# Side-chain replacements in a minibinder against the Mbur_0382 MPN domain

The target is the MPN domain of UPF0758 protein Mbur_0382 from Methanococcoides burtonii.

Target sequence: KIRSANDVYSLLYPRHRELKKEHLTALYLDTKNNIIKEEVISIGSLNANIVHPREVFKSALMESSASVILTHNHPSGDPAPSREDIAVTEKLVEGGKILGISVLDHVIIGDGRYVSLKEEGYI

Starting binder: GIVNIELRKKINEEMQLVITPLMELEDGSIEEDIFIVDLSKELTDEQIEEQMDRAEEQFGHKGEVAEIVKQVLNVILR

Computed backbone of the complex, before any changes:
């Protein structure tokens, strides 16, 4: 069960510390915030022109998800959001509003640190 | 929202986007309708516009319903 951005970080950091490239991952949640599916959406630098809401939300609909949490790693170890991280997030949040499937957060994983875009006010 | 949205996978692996608007009529009764798009093949831009036209034709006289359906189509098809 996911209750905070720290839960996302604790779950995924051990797996993500070995990655050489950015992986954008969607965590699909039920109404009780249990993870029902984890899916890698994109590998490589995030770009709002390449990340499409249809890819995230088709899977969300297939799983009958109540909500989605986004996460991705920065191989540099610095979790500060880039302009593209924010743009991708905004695009997916808007798609979620239209479909009634909330994007609850986007957690950026660095080395020993994370940034929650919800906590930072971008969501 | 006022619409229910699902992806339906048929036994033959064909995928459908199913949009089910619930519309409150002026007399307070509830009308339910259905709008289905076949997703088994990727739609061309022209085919996407045909779906937008279908939505307007079916729902254009029902308040905001046509716009909501077209917004859903835009997220899922584009």
């Amino acid at each position: 069960k996911i209750r905070s951005a720290n839960d996302v970080y604790s779950l995924l950091y051990p797996r993500h510390r070995e990655l050489k490239k950015e992986h954008l991952t969607a965590l699909y949640l039920d109404t009780k915030n249990n993870i029902i599916k984890e899916e890698v959406i994109s590998i490589g630098s995030l770009n709002a022109n390449i990340v499409h809401p249809r890819e995230v939300f088709k899977s969300a609909l297939m799983e009958s998800s109540a909500s989605v949490i986004l996460t991705h790693n920065h191989p540099s170890g610095d979790p500060a959001p880039s302009r593209e991280d924010i743009a991708v997030t905004e695009k997916l949040v808007e798609g979620g509003k239209i479909l009634g499937i909330s994007v609850l957060d986007h957690v950026i994983i660095g080395d020993g640190r994370y940034v929650s875009l919800k906590e930072e006010g971008y969501i | 929202g006022i619409v229910n949205i699902e992806l339906r996978k048929k036994i033959n692996e064909e995928m459908q986007l199913v949009i089910t608007p619930l519309m409150e009529l002026e007399d307070g009764s509830i009308e339910e309708d259905i709008f289905i798009v076949d997703l088994s093949k990727e739609l061309t831009d022209e085919q996407i516009e045909e779906q937008m036209d279908r939505a307007e034709e079916q729902f254009g006289h029902k308040g905001e319903v046509a716009e909501i359906v077209k917004q859903v189509l835009n997220v899922i098809l584009r």

All structures and outcomes here are computed, so each verdict reflects a predicted interface score rather than a measured affinity.

## Round 1: Q16->E/T20->V/M52->Y

The predicted effect is positive, and all three replacements carry forward. Binder positions 16 and 20 lie on the second strand and position 52 on the first helix. None has a steady contact with the target before or after, so the contacts do not explain the gain.

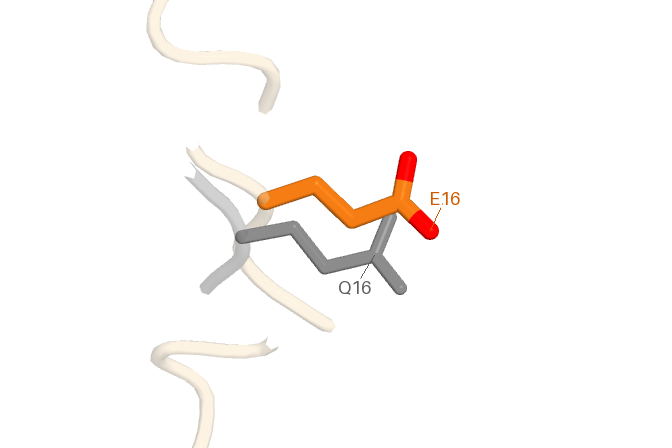
Q16->E, with the old side chain gray and the new one orange; target residues, blue in close-ups, are too distant to appear here. In every panel, a dashed line is a polar contact in that particular model; the text counts only contacts that most of the models share.

## Round 2: I5->Y/I76->W/R78->D

This variant is far inferior by the score and is dropped. In the best design so far, I5 on the first strand rests against target L61 and L99, I76 on the second helix meets those two plus F57 and K58, and terminal R78 makes a backbone hydrogen bond to target R54. The variant has no reliable placement. Bulky aromatic rings may crowd the hydrophobic patch, though their effect cannot be separated from the terminal charge reversal.

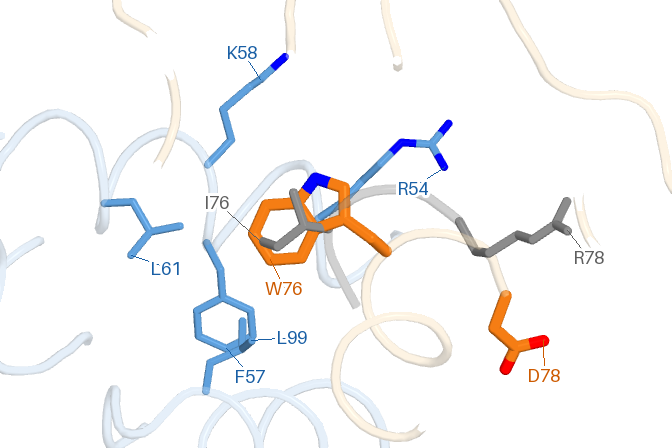
I76->W/R78->D with target R54, F57, K58, L61 and L99.

## Round 3: L7->M/Q71->E/V75->L

The predicted effect is strongly negative, so nothing is kept. Beforehand, binder L7 on the first strand contacts target K58, L61 and M62. On the binder's second helix, Q71 meets target I98, while V75 sits against target G95, I98 and L99 and shares a backbone hydrogen bond with target R54. Afterward, the docking is uncertain. Leucine may be too long for valine's site, but the other replacements could also contribute.

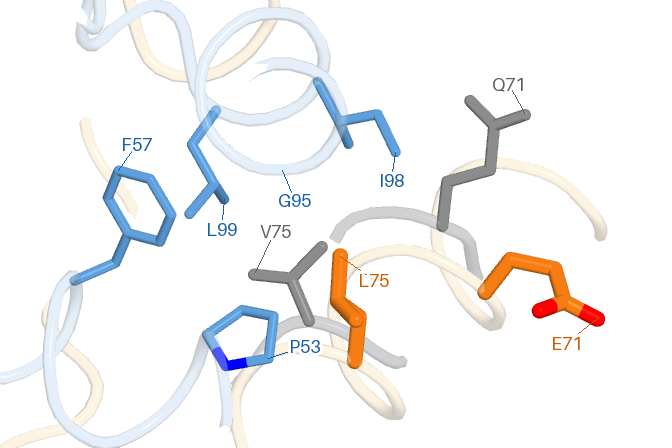
Q71->E/V75->L with target P53, F57, G95, I98 and L99.

## Round 4: L7->W/V75->D/I76->Q

By the score, this combination is far inferior to the best design so far. The three original binder residues cover the target's patch around L61 and L99, and without them no dependable complex emerges. Aspartate and glutamine are costly to strip of water against a nonpolar surface, a plausible cause alongside the bulk of tryptophan.

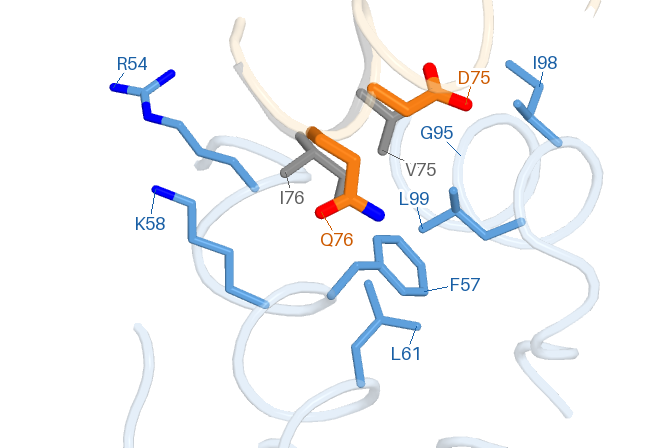
V75->D/I76->Q, laid onto the earlier pose, with target R54, F57, K58, L61, G95, I98 and L99.

## Round 5: L17->V/I76->L

The pair has a negative predicted effect and is set aside. On the binder's second strand, V17 now rests on target L61, which L17 only grazes. Binder L76, however, keeps only target L99, giving up F57, K58 and L61.

Elsewhere, binder I5 leaves target L61 and L99, binder L7 trades target K58 for L99, and binder L39 and E42 reach target K58 and R54, respectively. This suggests a shifted, less favorable fit, even though both replacements remain hydrophobic.

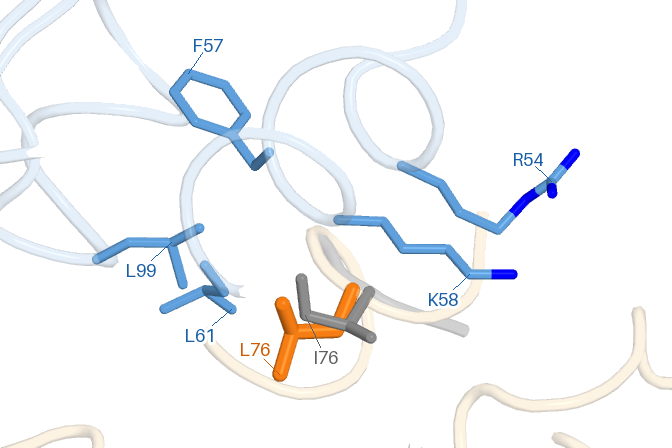
I76->L with target R54, F57, K58, L61 and L99.

## Round 6: E6->R/K9->I

The variant is superior by the score and becomes the best design so far. Both replacements lie on the binder's first strand, where position 6 has no steady target contact in either form. Binder K9 touches target M62, whereas I9 settles against target L61 and L99, a natural setting for a branched hydrophobic side chain.

Binder I11 also gains target K58, L61 and M62, while binder I5 loses target L61 and L99 and binder L7 loses target K58. A different stretch of the strand now covers the patch. K9->I is the likelier driver, though it is not tested alone.

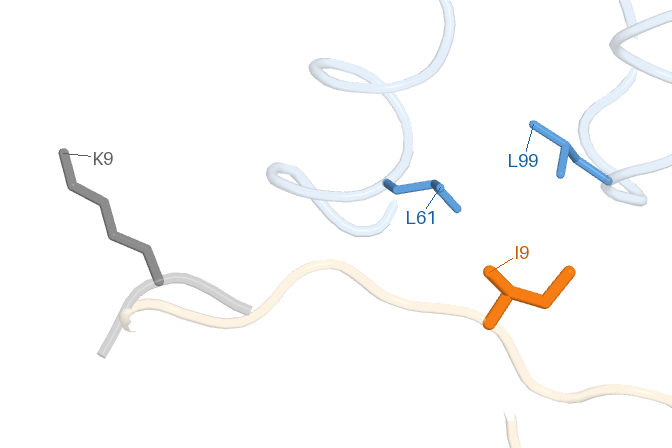
K9->I with target L61 and L99, the old binder laid onto the new pose.

## Round 7: I9->Y/V72->G

A large negative predicted effect rules this pair out. Binder Y9 still reaches target L61 and L99, but G72 on the second helix only brushes target I98 and L99, where valine rests against L99. Glycine removes a packing side chain and tends to destabilize helices, which may explain the loss. Tyrosine could also fit less well despite keeping the same neighbors.

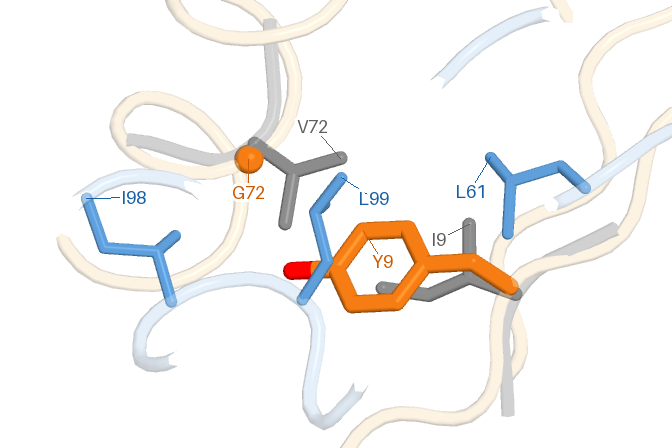
I9->Y/V72->G with target L61, I98 and L99.

## Round 8: K41->N/D45->E

The predicted effect is about neutral, and the best design so far stays. Binder position 41 is in a loop and position 45 on the first helix. Neither engages the target steadily before or after, consistent with the lack of change.

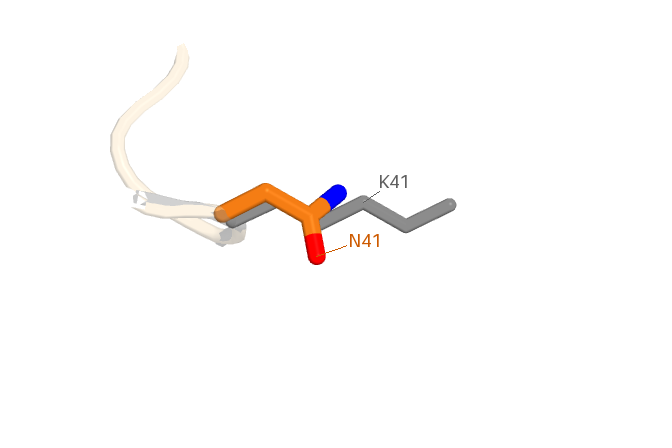
K41->N, with no target residue near enough to draw.

## Round 9: Q71->E/V72->I

By the score, the variant is roughly level with the best design so far and is not adopted. Binder position 71 only grazes target I98 with either side chain, and I72 preserves valine's contact with target L99. The backbone hydrogen bond between binder V75 and target R54 disappears without an evident net cost. This tolerance hints that Q71->E is not the main problem in round 3, although the background differs.

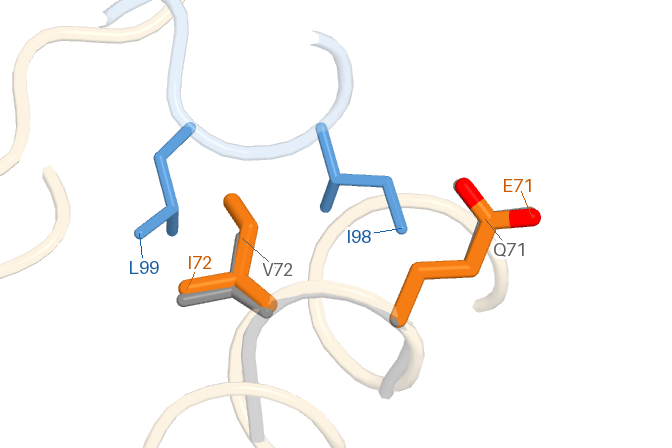
Q71->E/V72->I with target I98 and L99.

## Round 10: I11->W/R78->A

The result is inferior by the score and is discarded. Binder W11 keeps target K58, L61 and M62 and adds R54, while the backbone hydrogen bond at binder position 78 moves from target R54 to target H52. Meanwhile, binder M15 loses target M62, binder I76 loses target F57, and binder V75 loses its hydrogen bond to target R54. The larger ring may gain its contact by displacing its neighbors, but the terminal alanine could share the blame.

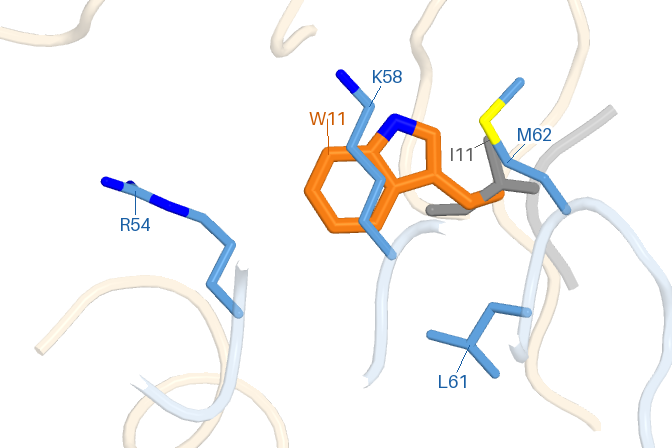
I11->W with target R54, K58, L61 and M62.

## Round 11: V75->S/I76->E/L77->Y

Here the predicted effect is sharply negative. In the best design so far, V75 covers target G95, I98 and L99, I76 covers target F57, K58 and L61, and L77 scarcely reaches target R54. The variant cannot be placed with confidence. Losing both nonpolar anchors is the likely reason, and any attraction between glutamate and target K58 appears insufficient to compensate.

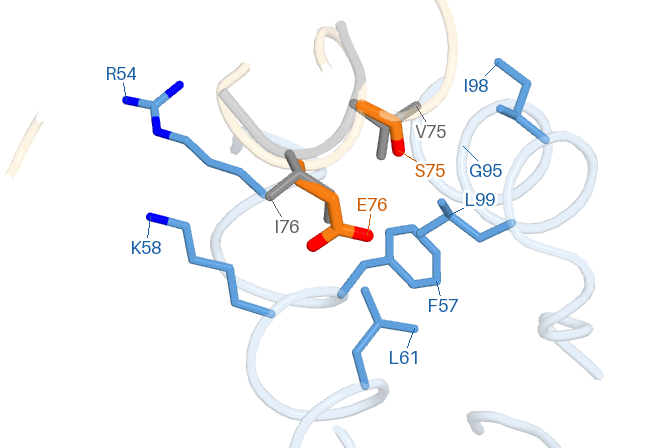
V75->S/I76->E, laid onto the earlier pose, with target R54, F57, K58, L61, G95, I98 and L99.

## Round 12: K10->F/V75->E/L77->W

This set is far inferior by the score. Binder F10 on the first strand and W77 on the second helix only skim target L61 and R54, respectively, like the residues they replace. Binder E75 keeps valine's neighbors and backbone hydrogen bond, but binder I76 loses target F57 and L61. A carboxylate held against target I98 and L99 is probably unfavorable: touching the same residues does not mean suiting them.

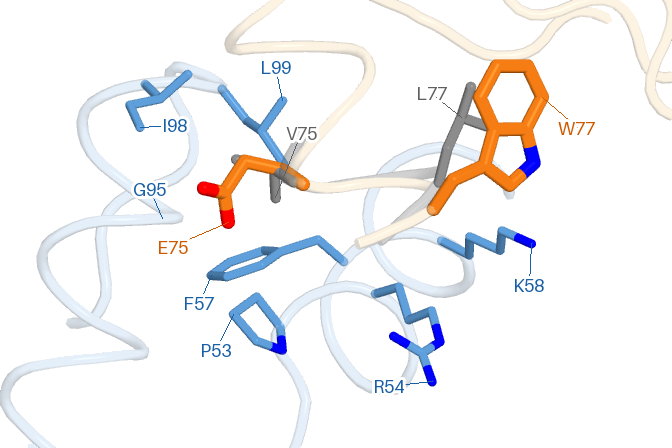
V75->E/L77->W with target P53, R54, F57, K58, G95, I98 and L99.

## Round 13: M15->L/V75->Q/I76->D

Together these have a strongly negative predicted effect. Binder M15 on the second strand originally meets target M62, and binder V75 and I76 cover the adjoining nonpolar surface. The variant finds no convincing orientation. As in rounds 4 and 11, polar side chains at both helix positions are the likeliest cause, and the role of M15->L remains unresolved.

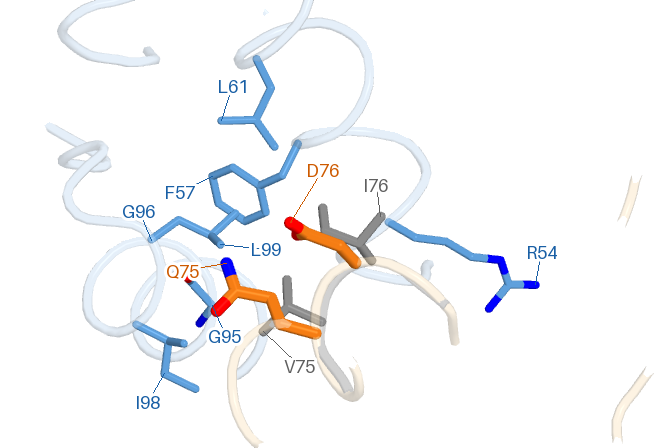
V75->Q/I76->D, laid onto the earlier pose, with target R54, F57, L61, G95, I98 and L99.

## Round 14: V72->W/V75->L

The pair proves far inferior by the score. Both binder valines contact target L99, and V75 also lies against target G95 and I98. With the larger side chains, the binder's placement becomes uncertain. Both are still hydrophobic, so shape is the probable issue: target G95 has no side chain and may allow a close approach that extra bulk prevents.

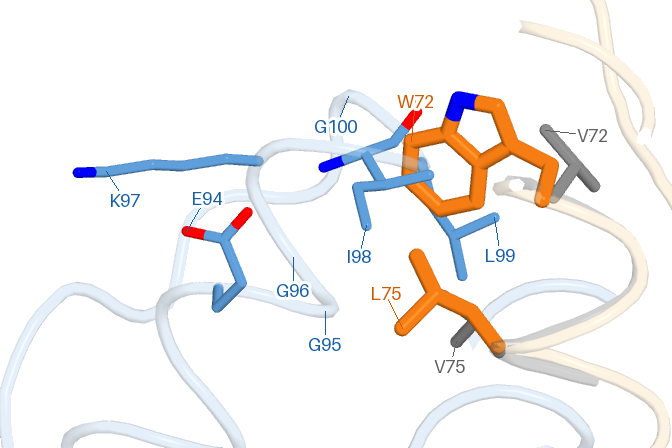
V72->W/V75->L, laid onto the earlier pose, with target residues E94 through G100.

## Round 15: I11->W/I76->Y/R78->D

The predicted effect is negative by a wide margin, leaving the round 6 design in place. There, binder I11 and I76 share target K58 and L61, and binder R78 makes its backbone hydrogen bond to target R54. No trustworthy arrangement emerges for the variant. As in round 2, an aromatic residue at 76 accompanies aspartate at 78, so crowding is plausible but not isolated.

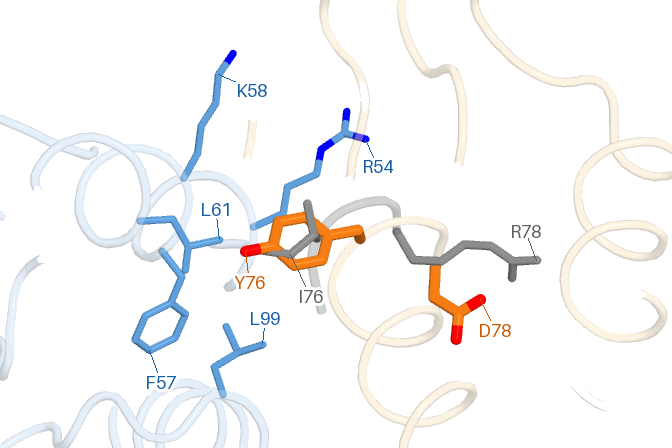
I76->Y/R78->D with target R54, F57, K58, L61 and L99.

## Round 16: K41->N/E64->G/I68->R

This variant is superior by the score, and all three replacements are kept. Binder positions 41 and 64 lie in loops and position 68 on the second helix. None holds a steady target contact before or after, so the contacts leave the gain unexplained. K41->N also appears in the neutral round 8, which tentatively points to the other two.

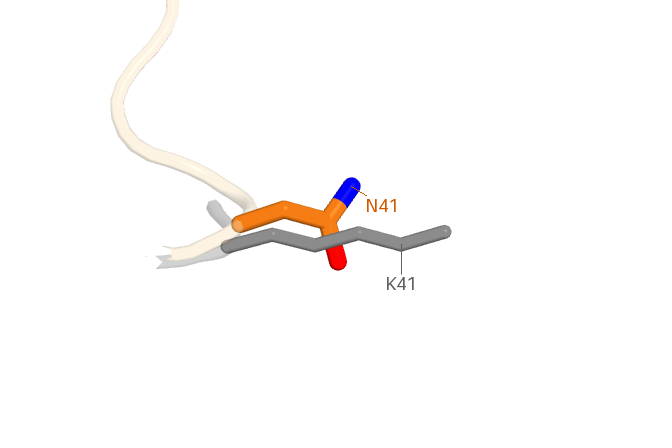
K41->N, with no target residue close enough to show.

## Final design

The round 16 design is the overall best and is far superior to the start by the score, with a confidently predicted interface. It carries E6->R/K9->I/Q16->E/T20->V/K41->N/M52->Y/E64->G/I68->R.

Final binder: GIVNIRLRIKINEEMELVIVPLMELEDGSIEEDIFIVDLSNELTDEQIEEQYDRAEEQFGHKGGVAERVKQVLNVILR

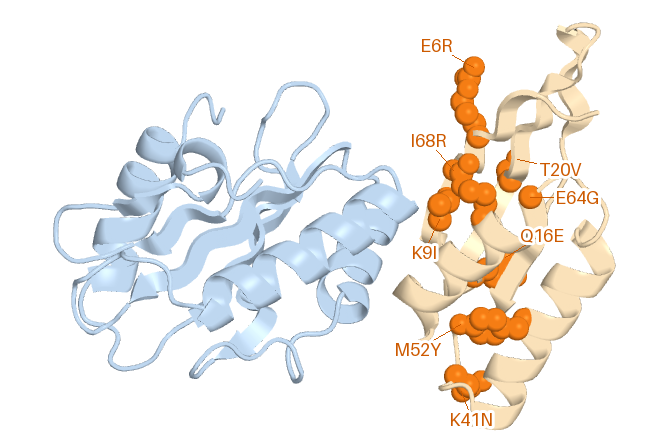
The final complex, with the target pale blue, the binder pale orange and side chains that differ from the start as orange spheres.

## What this target wants

The predictions favor compact hydrophobic side chains against the target's helical patch of F57, K58, L61, M62, G95, I98 and L99. From the binder's strands, I9 covers target L61 and L99, I11 covers target K58, L61 and M62, and M15 meets target M62.

On the binder's second helix, they favor valine at 75, against target F57, G95, I98 and L99, and isoleucine at 76, against target F57, K58 and L61. Binder position 72 appears to accept valine or isoleucine, and position 71 glutamine or glutamate. Binder R78 adds a backbone hydrogen bond to target R54, though the need for arginine itself is not established.

The predictions disfavor variants with polar or charged residues at binder positions 75 and 76, aromatic residues at 9, 11, 72 or 76, or glycine at 72. Even leucine at 75 or 76 appears only in inferior variants. These replacements all come in combinations, but the pattern suggests matching size and branching as well as hydrophobicity.